Q: The target is bacterial 50S ribosomal protein L17: MRHRNTKAILNRPADQRKALVRNLLTNLFEHGTIKTTEAKAKAAAREAEKLITRIKGREEAHNAIRDLKQVIFTEKASKNALAYADKSTKTSGFTRVTKLGFRAGDNSLLVQVELIQD

The starting nanobody, numbered sequentially, is: QVQLVEYGGGSVQAGGYLRLSCVASGSTSSISIMGWYRQAPGKERELVASINSRGRALYADSVKGRFTISRDNAKNTVYLQMNSLKPEDTAVYYCAAVTEEYIYVFYWGQGTQVTVSS

Predicted structure:
């Protein structure tokens, strides 16, 4: 075991937050909805909006696929995101956030984020 | 696996009252939030009220002061007391439950019709 490490320092909070948001996006595109806290939902919705806008702007599919691979963890979610972007005529407002209620542990507001279908 | 059964729907004149109940069964130990949603014809499903396991409630603005949500954790039952009913409250009311896990899972009842006539 290599403990110069210091590997105990390897999962910094920023890295964990990035991975969490990427996982939320992967689930959003794979299933069309996610359920999470309001703060995480805002971050996920913002990143989903940016990703959809970017891939809609790509002339070539392989460039859009490259963009998706940088963020999305699964091939299924990537294909779903491409299909959504190709089908959607919208230029913004791709997601809807709906309140669910307060989580018991810390009373965080839970919400649902969903992709808006045309 | 959580199953939800609603009771108490029906027809009532404006200004009247109804009390809805919903019993959860199955794997109920992880249920964090229970609540009520409604959907009128041609409209999107909306939150009416939700309540967490510690009794913290969230209400839609349109029902505040008229509706009261409560919960009996021992019976895995959620109640909605609906007072001063208006024709605008006419909808199918759905019981919902959210489990407290890493990826929140949402369960729906079959719905019960509430009709408020003038």
């Amino acid at each position: 075991m290599r403990h110069r490490n210091t590997k105990a320092i390897l999962n910094r909070p920023a890295d964990q937050r990035k991975a969490l948001v990427r996982n939320l996006l992967t689930n959003l595109f794979e299933h069309g909805t996610i359920k999470t806290t309001e703060a995480k939902a805002k971050a996920a919705a913002r990143e989903a909006e940016k990703l959809i806008t970017r891939i809609k702007g790509r002339e070539e599919a392989h460039n859009a696929i490259r963009d998706l691979k940088q963020v999305i963890f699964t091939e299924k979610a990537s294909k779903n995101a491409l299909a959504y972007a190709d089908k959607s005529t919208k230029t913004s407002g791709f997601t809807r956030v709906t309140k669910l209620g307060f989580r018991a542990g810390d009373n965080s507001l839970l919400v649902q984020v969903e992709l808006i279908q045309d | 696996q959580v199953q939800l059964v609603e009771y108490g729907g029906g027809s009532v004149q404006a200004g009247g009252y109804l009390r809805l109940s919903c019993v959860a069964s199955g794997s109920t130990s992880s249920i964090s939030i229970m609540g009520w949603y409604r959907q009128a014809p041609g409209k999107e499903r909306e939150l009416v009220a939700s309540i967490n396991s510690r009794g913290r409630a969230l209400y839609a603005d349109s029902v505040k002061g008229r509706f009261t949500i409560s919960r009996d954790n021992a019976k895995n039952t959620v109640y909605l007391q609906m007072n001063s009913l208006k024709p605008e409250d006419t909808a199918v009311y759905y019981c919902a439950a959210v489990t407290e896990e890493y990826i929140y899972v949402f369960y729906w009842g079959q719905g019960t019709q509430v009709t408020v006539s003038s």

A: All structures and binding effects discussed here are computed predictions, not measurements.

Q: Does S50A/F106N do anything to predicted binding?

A: Yes, it weakens it sharply. In the starting design, our baseline, the binder's S50 in CDR2 hydrogen-bonds to the backbone of target L100, while F106 in CDR3 rests against target K35 and L100. Alanine lacks the hydroxyl and asparagine the greasy ring, so either could be responsible. The candidate has no reliable modelled pose.

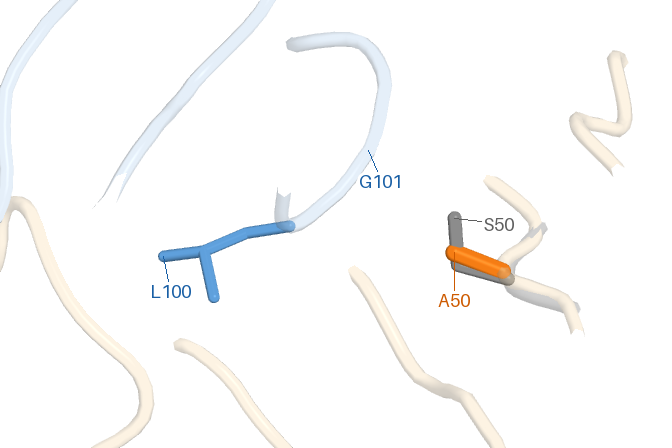
S50A overlaid on the baseline pose near target L100 and G101, with old side chains gray, new ones orange and target residues blue. Each close-up shows one of several predicted models, with close polar atoms joined by dashes; only those that persist from model to model count as bonds in the text.

Q: How should I33V rank against the baseline in predicted binding?

A: Below it. The binder's I33, in CDR1, lies against target G101, F102 and L110. Glycine has no side chain, so isoleucine can nestle close to that strand. Valine is a carbon smaller and probably fills the space less well, though its placement is uncertain.

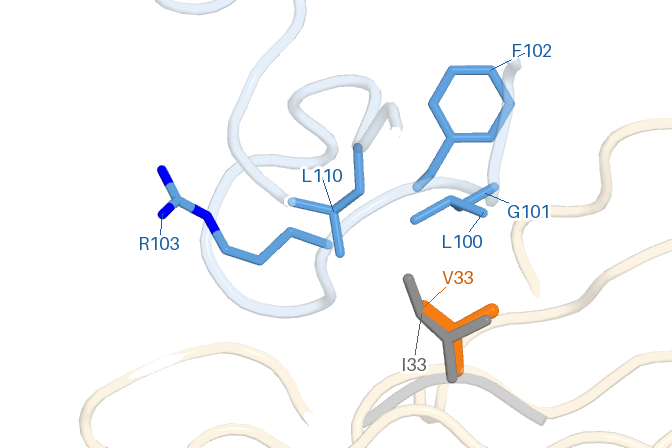
I33V beside target G101, F102 and L110.

Q: Which direction does predicted binding move with I33V/F106Y?

A: Downward, with no dependable pose. Tyrosine adds a hydroxyl to the ring that meets target K35 and L100. Since I33V is unfavorable alone, it could account for the drop, leaving the tyrosine's effect unclear.

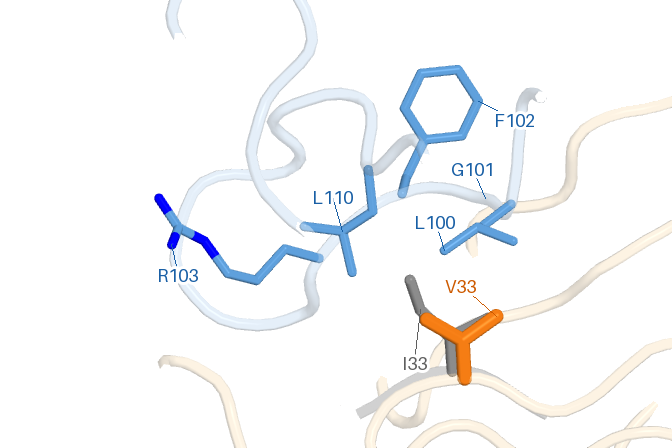
I33V amid target L100, G101, F102 and L110.

Q: Does A57I/I103L change modelled binding at all?

A: Not really, and the baseline stays. Binder position 57, in CDR2, only grazes target F102 as either residue. In CDR3, I103 has no consistent partner, and leucine just brushes target N27 and K35. Such marginal contact fits a neutral result.

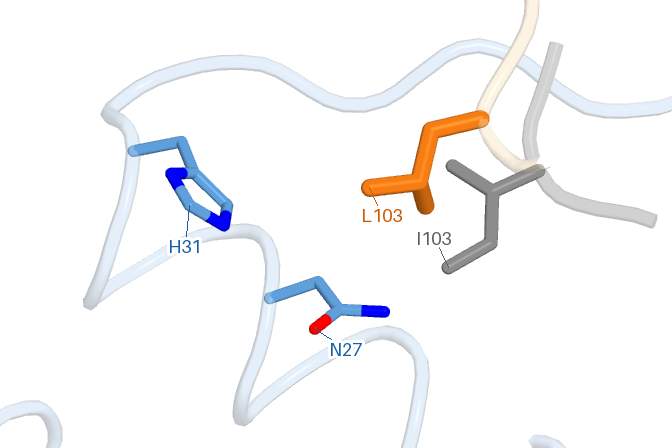
I103L near target N27 and H31.

Q: Where should S50I/R56Q rank in the predictions?

A: Far below the baseline. Isoleucine puts bulk where the binder's serine hydrogen-bonds to the target L100 backbone. Glutamine shortens and neutralizes R56, a CDR2 residue lying along target F102 and N107. No trustworthy pose emerges, and the two effects cannot be separated.

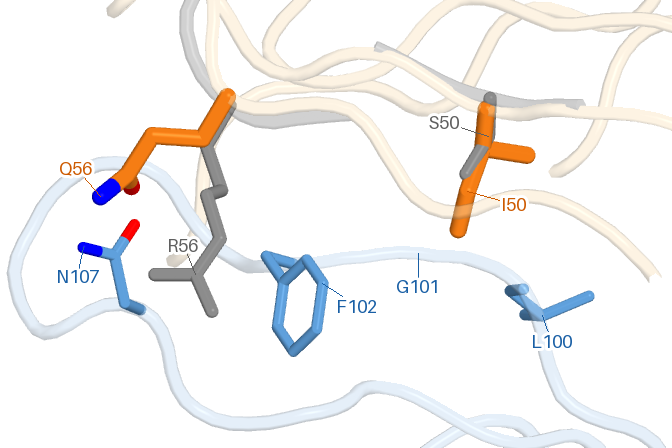
S50I/R56Q overlaid on the baseline pose, with target L100, G101, F102 and N107.

Q: Which way does I33L/N52D move computed binding?

A: Steeply downward, leaving the pose unresolved. The binder's N52, in CDR2, hydrogen-bonds to the target's F102 backbone and N107, and touches A104. Aspartate has a similar shape but is charged and cannot donate a hydrogen bond from its side chain. Leucine meanwhile shifts the branch point against target G101, F102 and L110. Either may hurt.

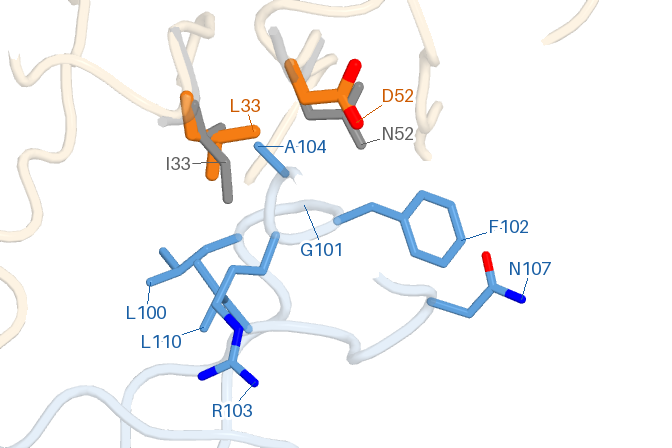
I33L/N52D with target G101, F102, A104, N107 and L110.

Q: Does I33E alone affect predicted binding?

A: Yes, it weakens it greatly, and no convincing pose remains. Glutamate brings a charge to the largely nonpolar patch of target G101, F102 and L110. The likely cost is stripping water from a carboxylate while also losing isoleucine's fit.

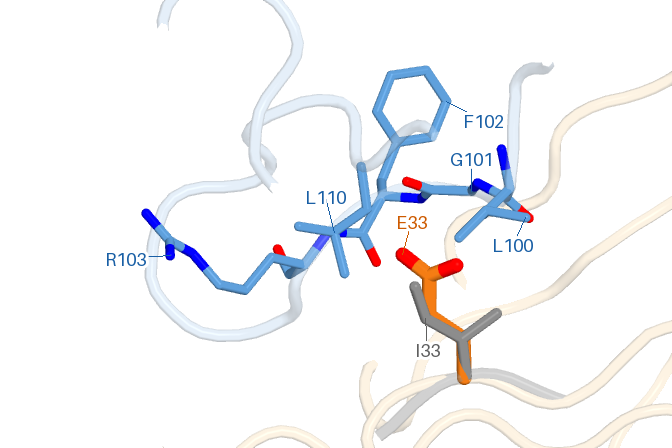
I33E overlaid on the baseline pose, facing target G101, F102 and L110.

Q: How does Y104W compare with the baseline in modelled binding?

A: Level with it, so it is not kept. The binder's Y104, in CDR3, leans on target K35, R103 and L110 and hydrogen-bonds to R103. Tryptophan loses R103, retains the other contacts and adds a backbone hydrogen bond with K35. Binder Y37 also gains a bond to the target K99 backbone. Gains and losses seem to cancel.

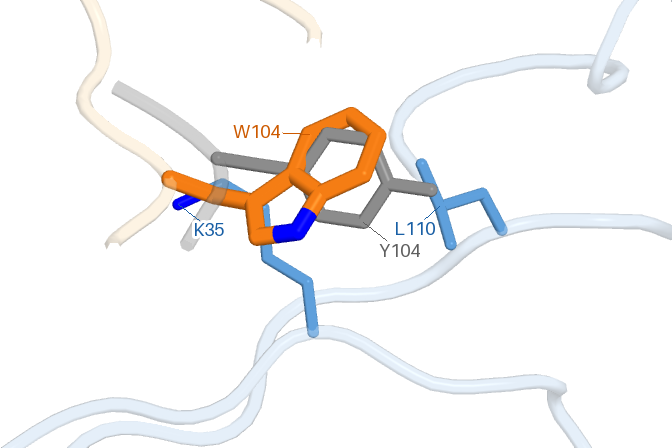
Y104W by target K35 and L110, with the old binder overlaid on the new pose.

Q: In which direction does N52D/I103M take predicted binding?

A: Downward, without a reliable pose. Methionine replaces a residue with no consistent target contact, so suspicion falls on aspartate, which may disrupt the hydrogen bonds to target F102 and N107. N52D is not isolated, however.

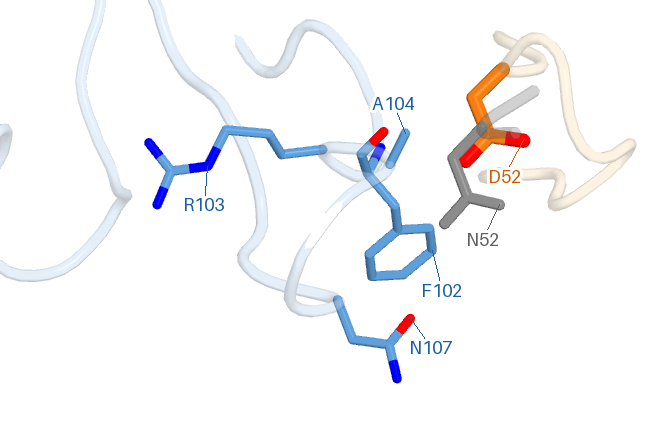
N52D near target F102, A104 and N107.

Q: Does N52I/E100W do anything to computed binding?

A: Yes, it weakens it severely, and the pose becomes uncertain. Isoleucine cannot make the side-chain hydrogen bonds of binder N52. In CDR3, E100 only skims target R103 and A104, but a bulky tryptophan there could also interfere.

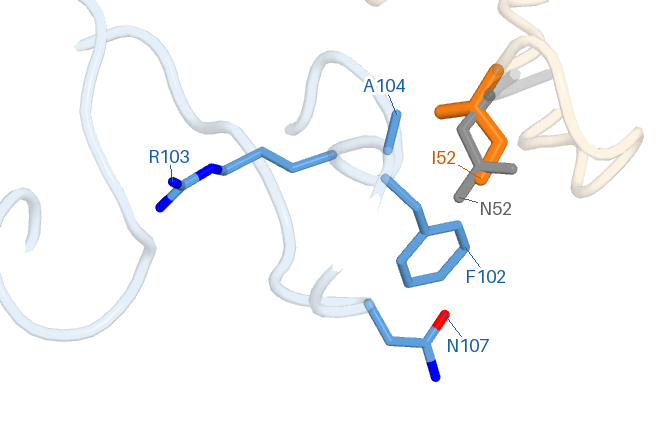
N52I among target F102, R103, A104 and N107.

Q: How should F106Y by itself rank in predicted binding?

A: Above the baseline, which it now becomes. The ring trades target K35 for Q112 while keeping L100, and a polar rim may suit that glutamine. Elsewhere, binder Y37 bonds to the target K99 backbone, and binder Y104 picks up target I34 but gives up L110 and its bond to R103. Binder N52 loses its bond to target N107. The benefit may therefore come from a wider resettling, and it points to valine as the liability in I33V/F106Y.

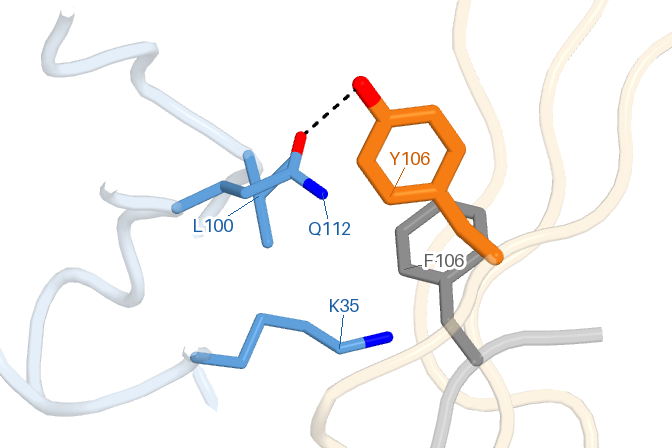
F106Y beside target K35, L100 and Q112.

Q: Which way does modelled binding go with L58I/V98G?

A: Downward, with no dependable pose. The binder's L58, in CDR2, covers target K99 and F102, and V98, in CDR3, meets target K35. Isoleucine reshapes the first contact, while glycine removes the second and may loosen the loop. Neither can be singled out.

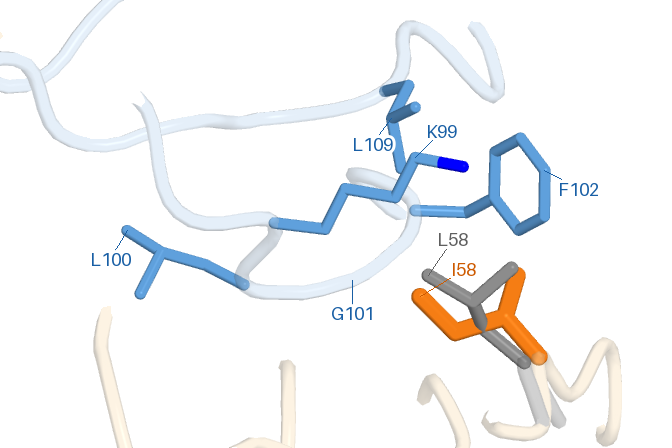
L58I next to target K99 and F102.

Q: Does E100D/Y102N alter predicted binding?

A: Yes, it strengthens it, and both CDR3 replacements join the baseline. Binder position 100 has no lasting target contact before or after, and position 102 keeps its backbone hydrogen bond with target K35. The contacts do not explain the gain.

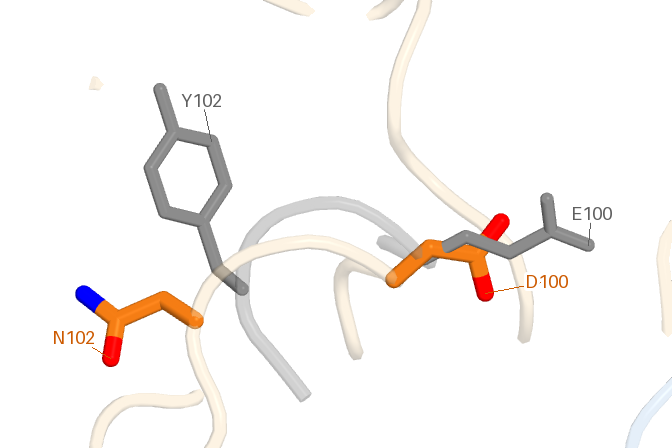
E100D/Y102N, with no target residue near enough to draw.

Q: Where does I33Y/S50D rank in computed binding?

A: Far below the baseline, with no credible pose. Binder I33 now sits against target L100 and G101, where tyrosine may be too large. Aspartate at 50 places a negative charge by the L100 backbone, to which serine hydrogen-bonds. Both could be poor fits.

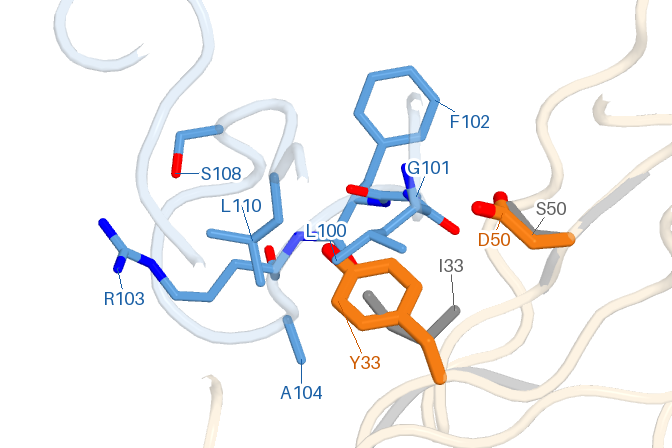
I33Y/S50D overlaid on the baseline pose, around target L100, G101 and F102.

Q: Which direction does predicted binding take with V98P/Y106I?

A: Strongly upward, making this the baseline. Proline keeps valine's contacts with target K35 and L100 and adds L110. Binder Y106 by now rests only on target Q112, whereas isoleucine also reaches K35 and L100. Framework residue E44 settles against target R96 too. The pair plausibly covers the leucines and the lysine's hydrocarbon stem better, and proline may stiffen CDR3, but the credit cannot be divided.

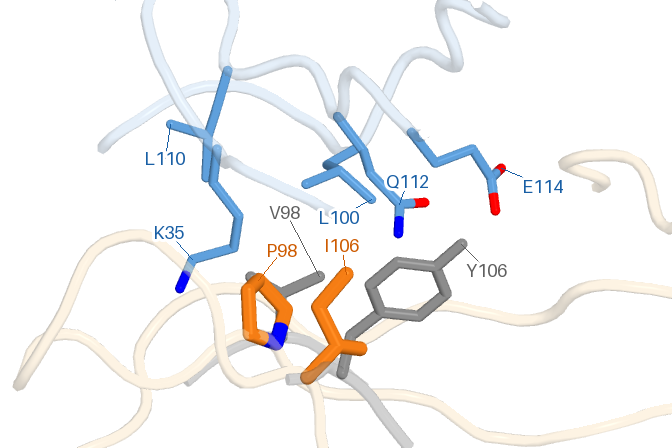
V98P/Y106I with target K35, L100, L110 and Q112.

Q: Does T99V/I106V make a difference to modelled binding?

A: Yes, it weakens it. Binder position 99, in CDR3, keeps its backbone hydrogen bond with target K35, but the shorter valine at 106 hardly reaches target K35, L100 and Q112. Binder E44 and N52 also lose snug contact with target R96 and A104, respectively. Looser packing is a likely cause, though threonine's hydroxyl may matter too.

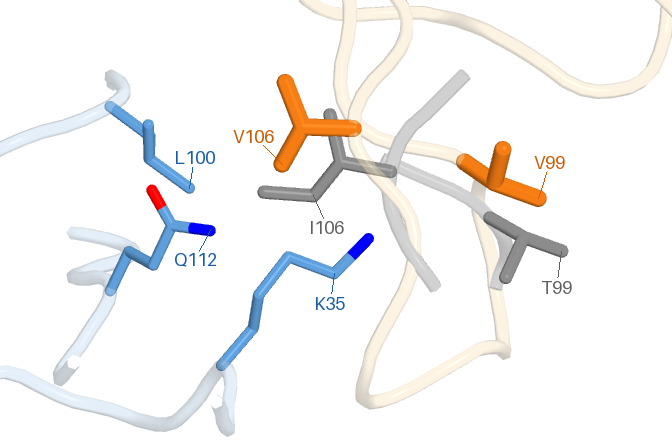
T99V/I106V near target K35, L100 and Q112.

Q: How should R56K rank in predicted binding?

A: Level with the baseline, which is retained. Lysine lies along target F102 and N107 as arginine does, but lacks the hydrogen bond arginine makes to N107 in this design. That bond seems dispensable when a long, positive side chain remains.

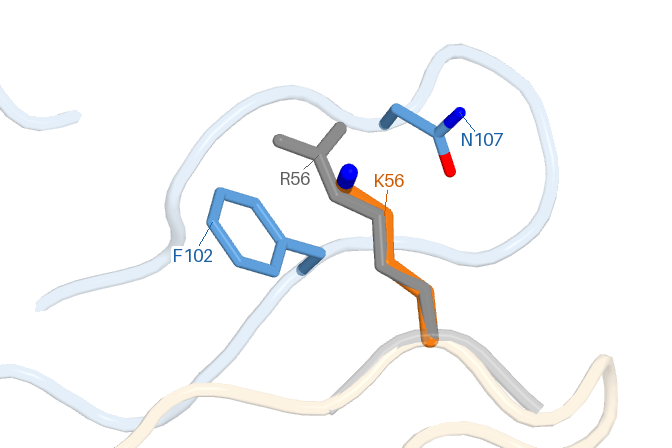
R56K alongside target F102 and N107.

Q: Which way does I33D/V105N move computed binding?

A: Sharply downward, and the pose is unreliable. Aspartate puts a charge against target G101, F102 and L110, echoing I33E. Binder V105, in CDR3, bonds to target K35 through its backbone, which asparagine could in principle preserve. That makes I33D the likelier cause, without proving it.

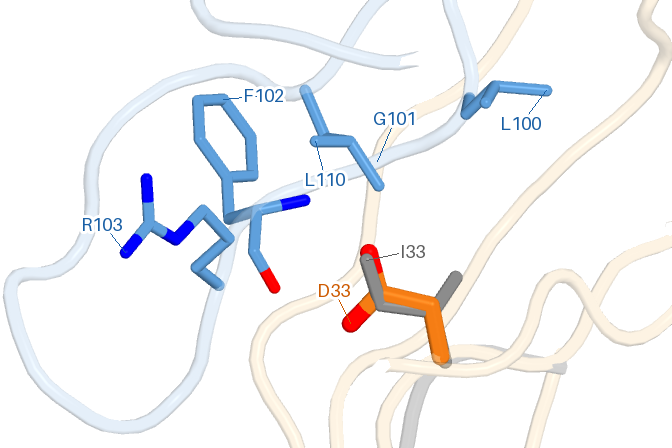
I33D overlaid on the baseline pose, close to target G101, F102 and L110.

Q: Does R54G/I106V do anything to predicted binding?

A: Yes, it weakens it. The binder's R54, in CDR2, rests on target A104 and hydrogen-bonds to its backbone, while glycine makes no lasting contact. Valine at 106 again only skims target K35, L100 and Q112. Both losses may contribute.

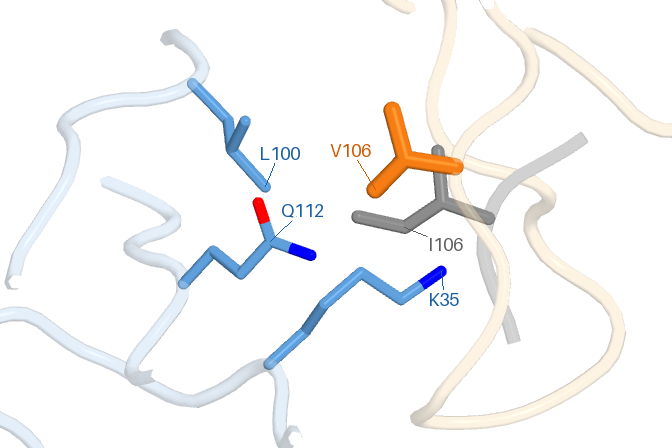
I106V facing target K35, L100 and Q112.

Q: Which design comes out best overall?

A: The one carrying V98P/E100D/Y102N/F106I relative to the start. It is predicted to bind far better, with a confidently modelled interface: QVQLVEYGGGSVQAGGYLRLSCVASGSTSSISIMGWYRQAPGKERELVASINSRGRALYADSVKGRFTISRDNAKNTVYLQMNSLKPEDTAVYYCAAPTDENIYVIYWGQGTQVTVSS

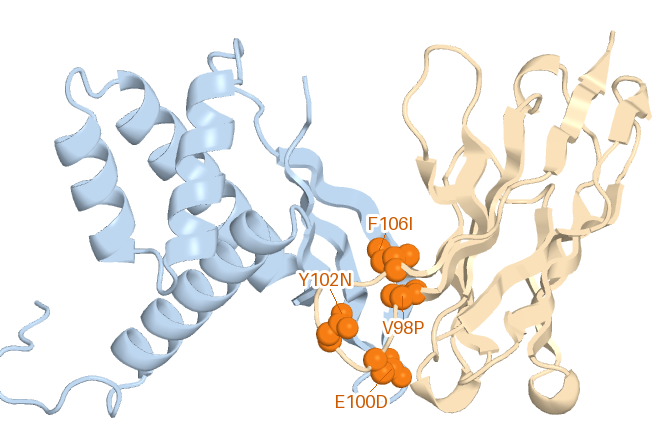
The final complex, target pale blue and binder pale orange, with side chains that differ from the start as orange spheres.

Q: What does this target want from a binder?

A: The predictions favor close nonpolar cover over the target's strands, secured by backbone hydrogen bonds. That means isoleucine at binder position 33 against target G101, F102 and L110, and proline at 98 paired with isoleucine at 106 around target K35 and L100. In CDR3, binder T99, N102, I103 and V105 hold target K35 through their backbones, while I103 and Y104 reach the helical target residues N27 and H31.

In CDR2, they favor keeping small, polar S50 and N52 for the target backbone at L100 and F102, R54 at target A104, and arginine or lysine at 56 and leucine at 58 over target F102. From the framework, Y37 and L47 meet target L100 and K99, and E44 forms a salt bridge with target R96.

They argue against charging or shrinking binder position 33. Replacing S50 or N52, or shortening I106 to valine, also looks unfavorable, although that evidence comes only from paired replacements.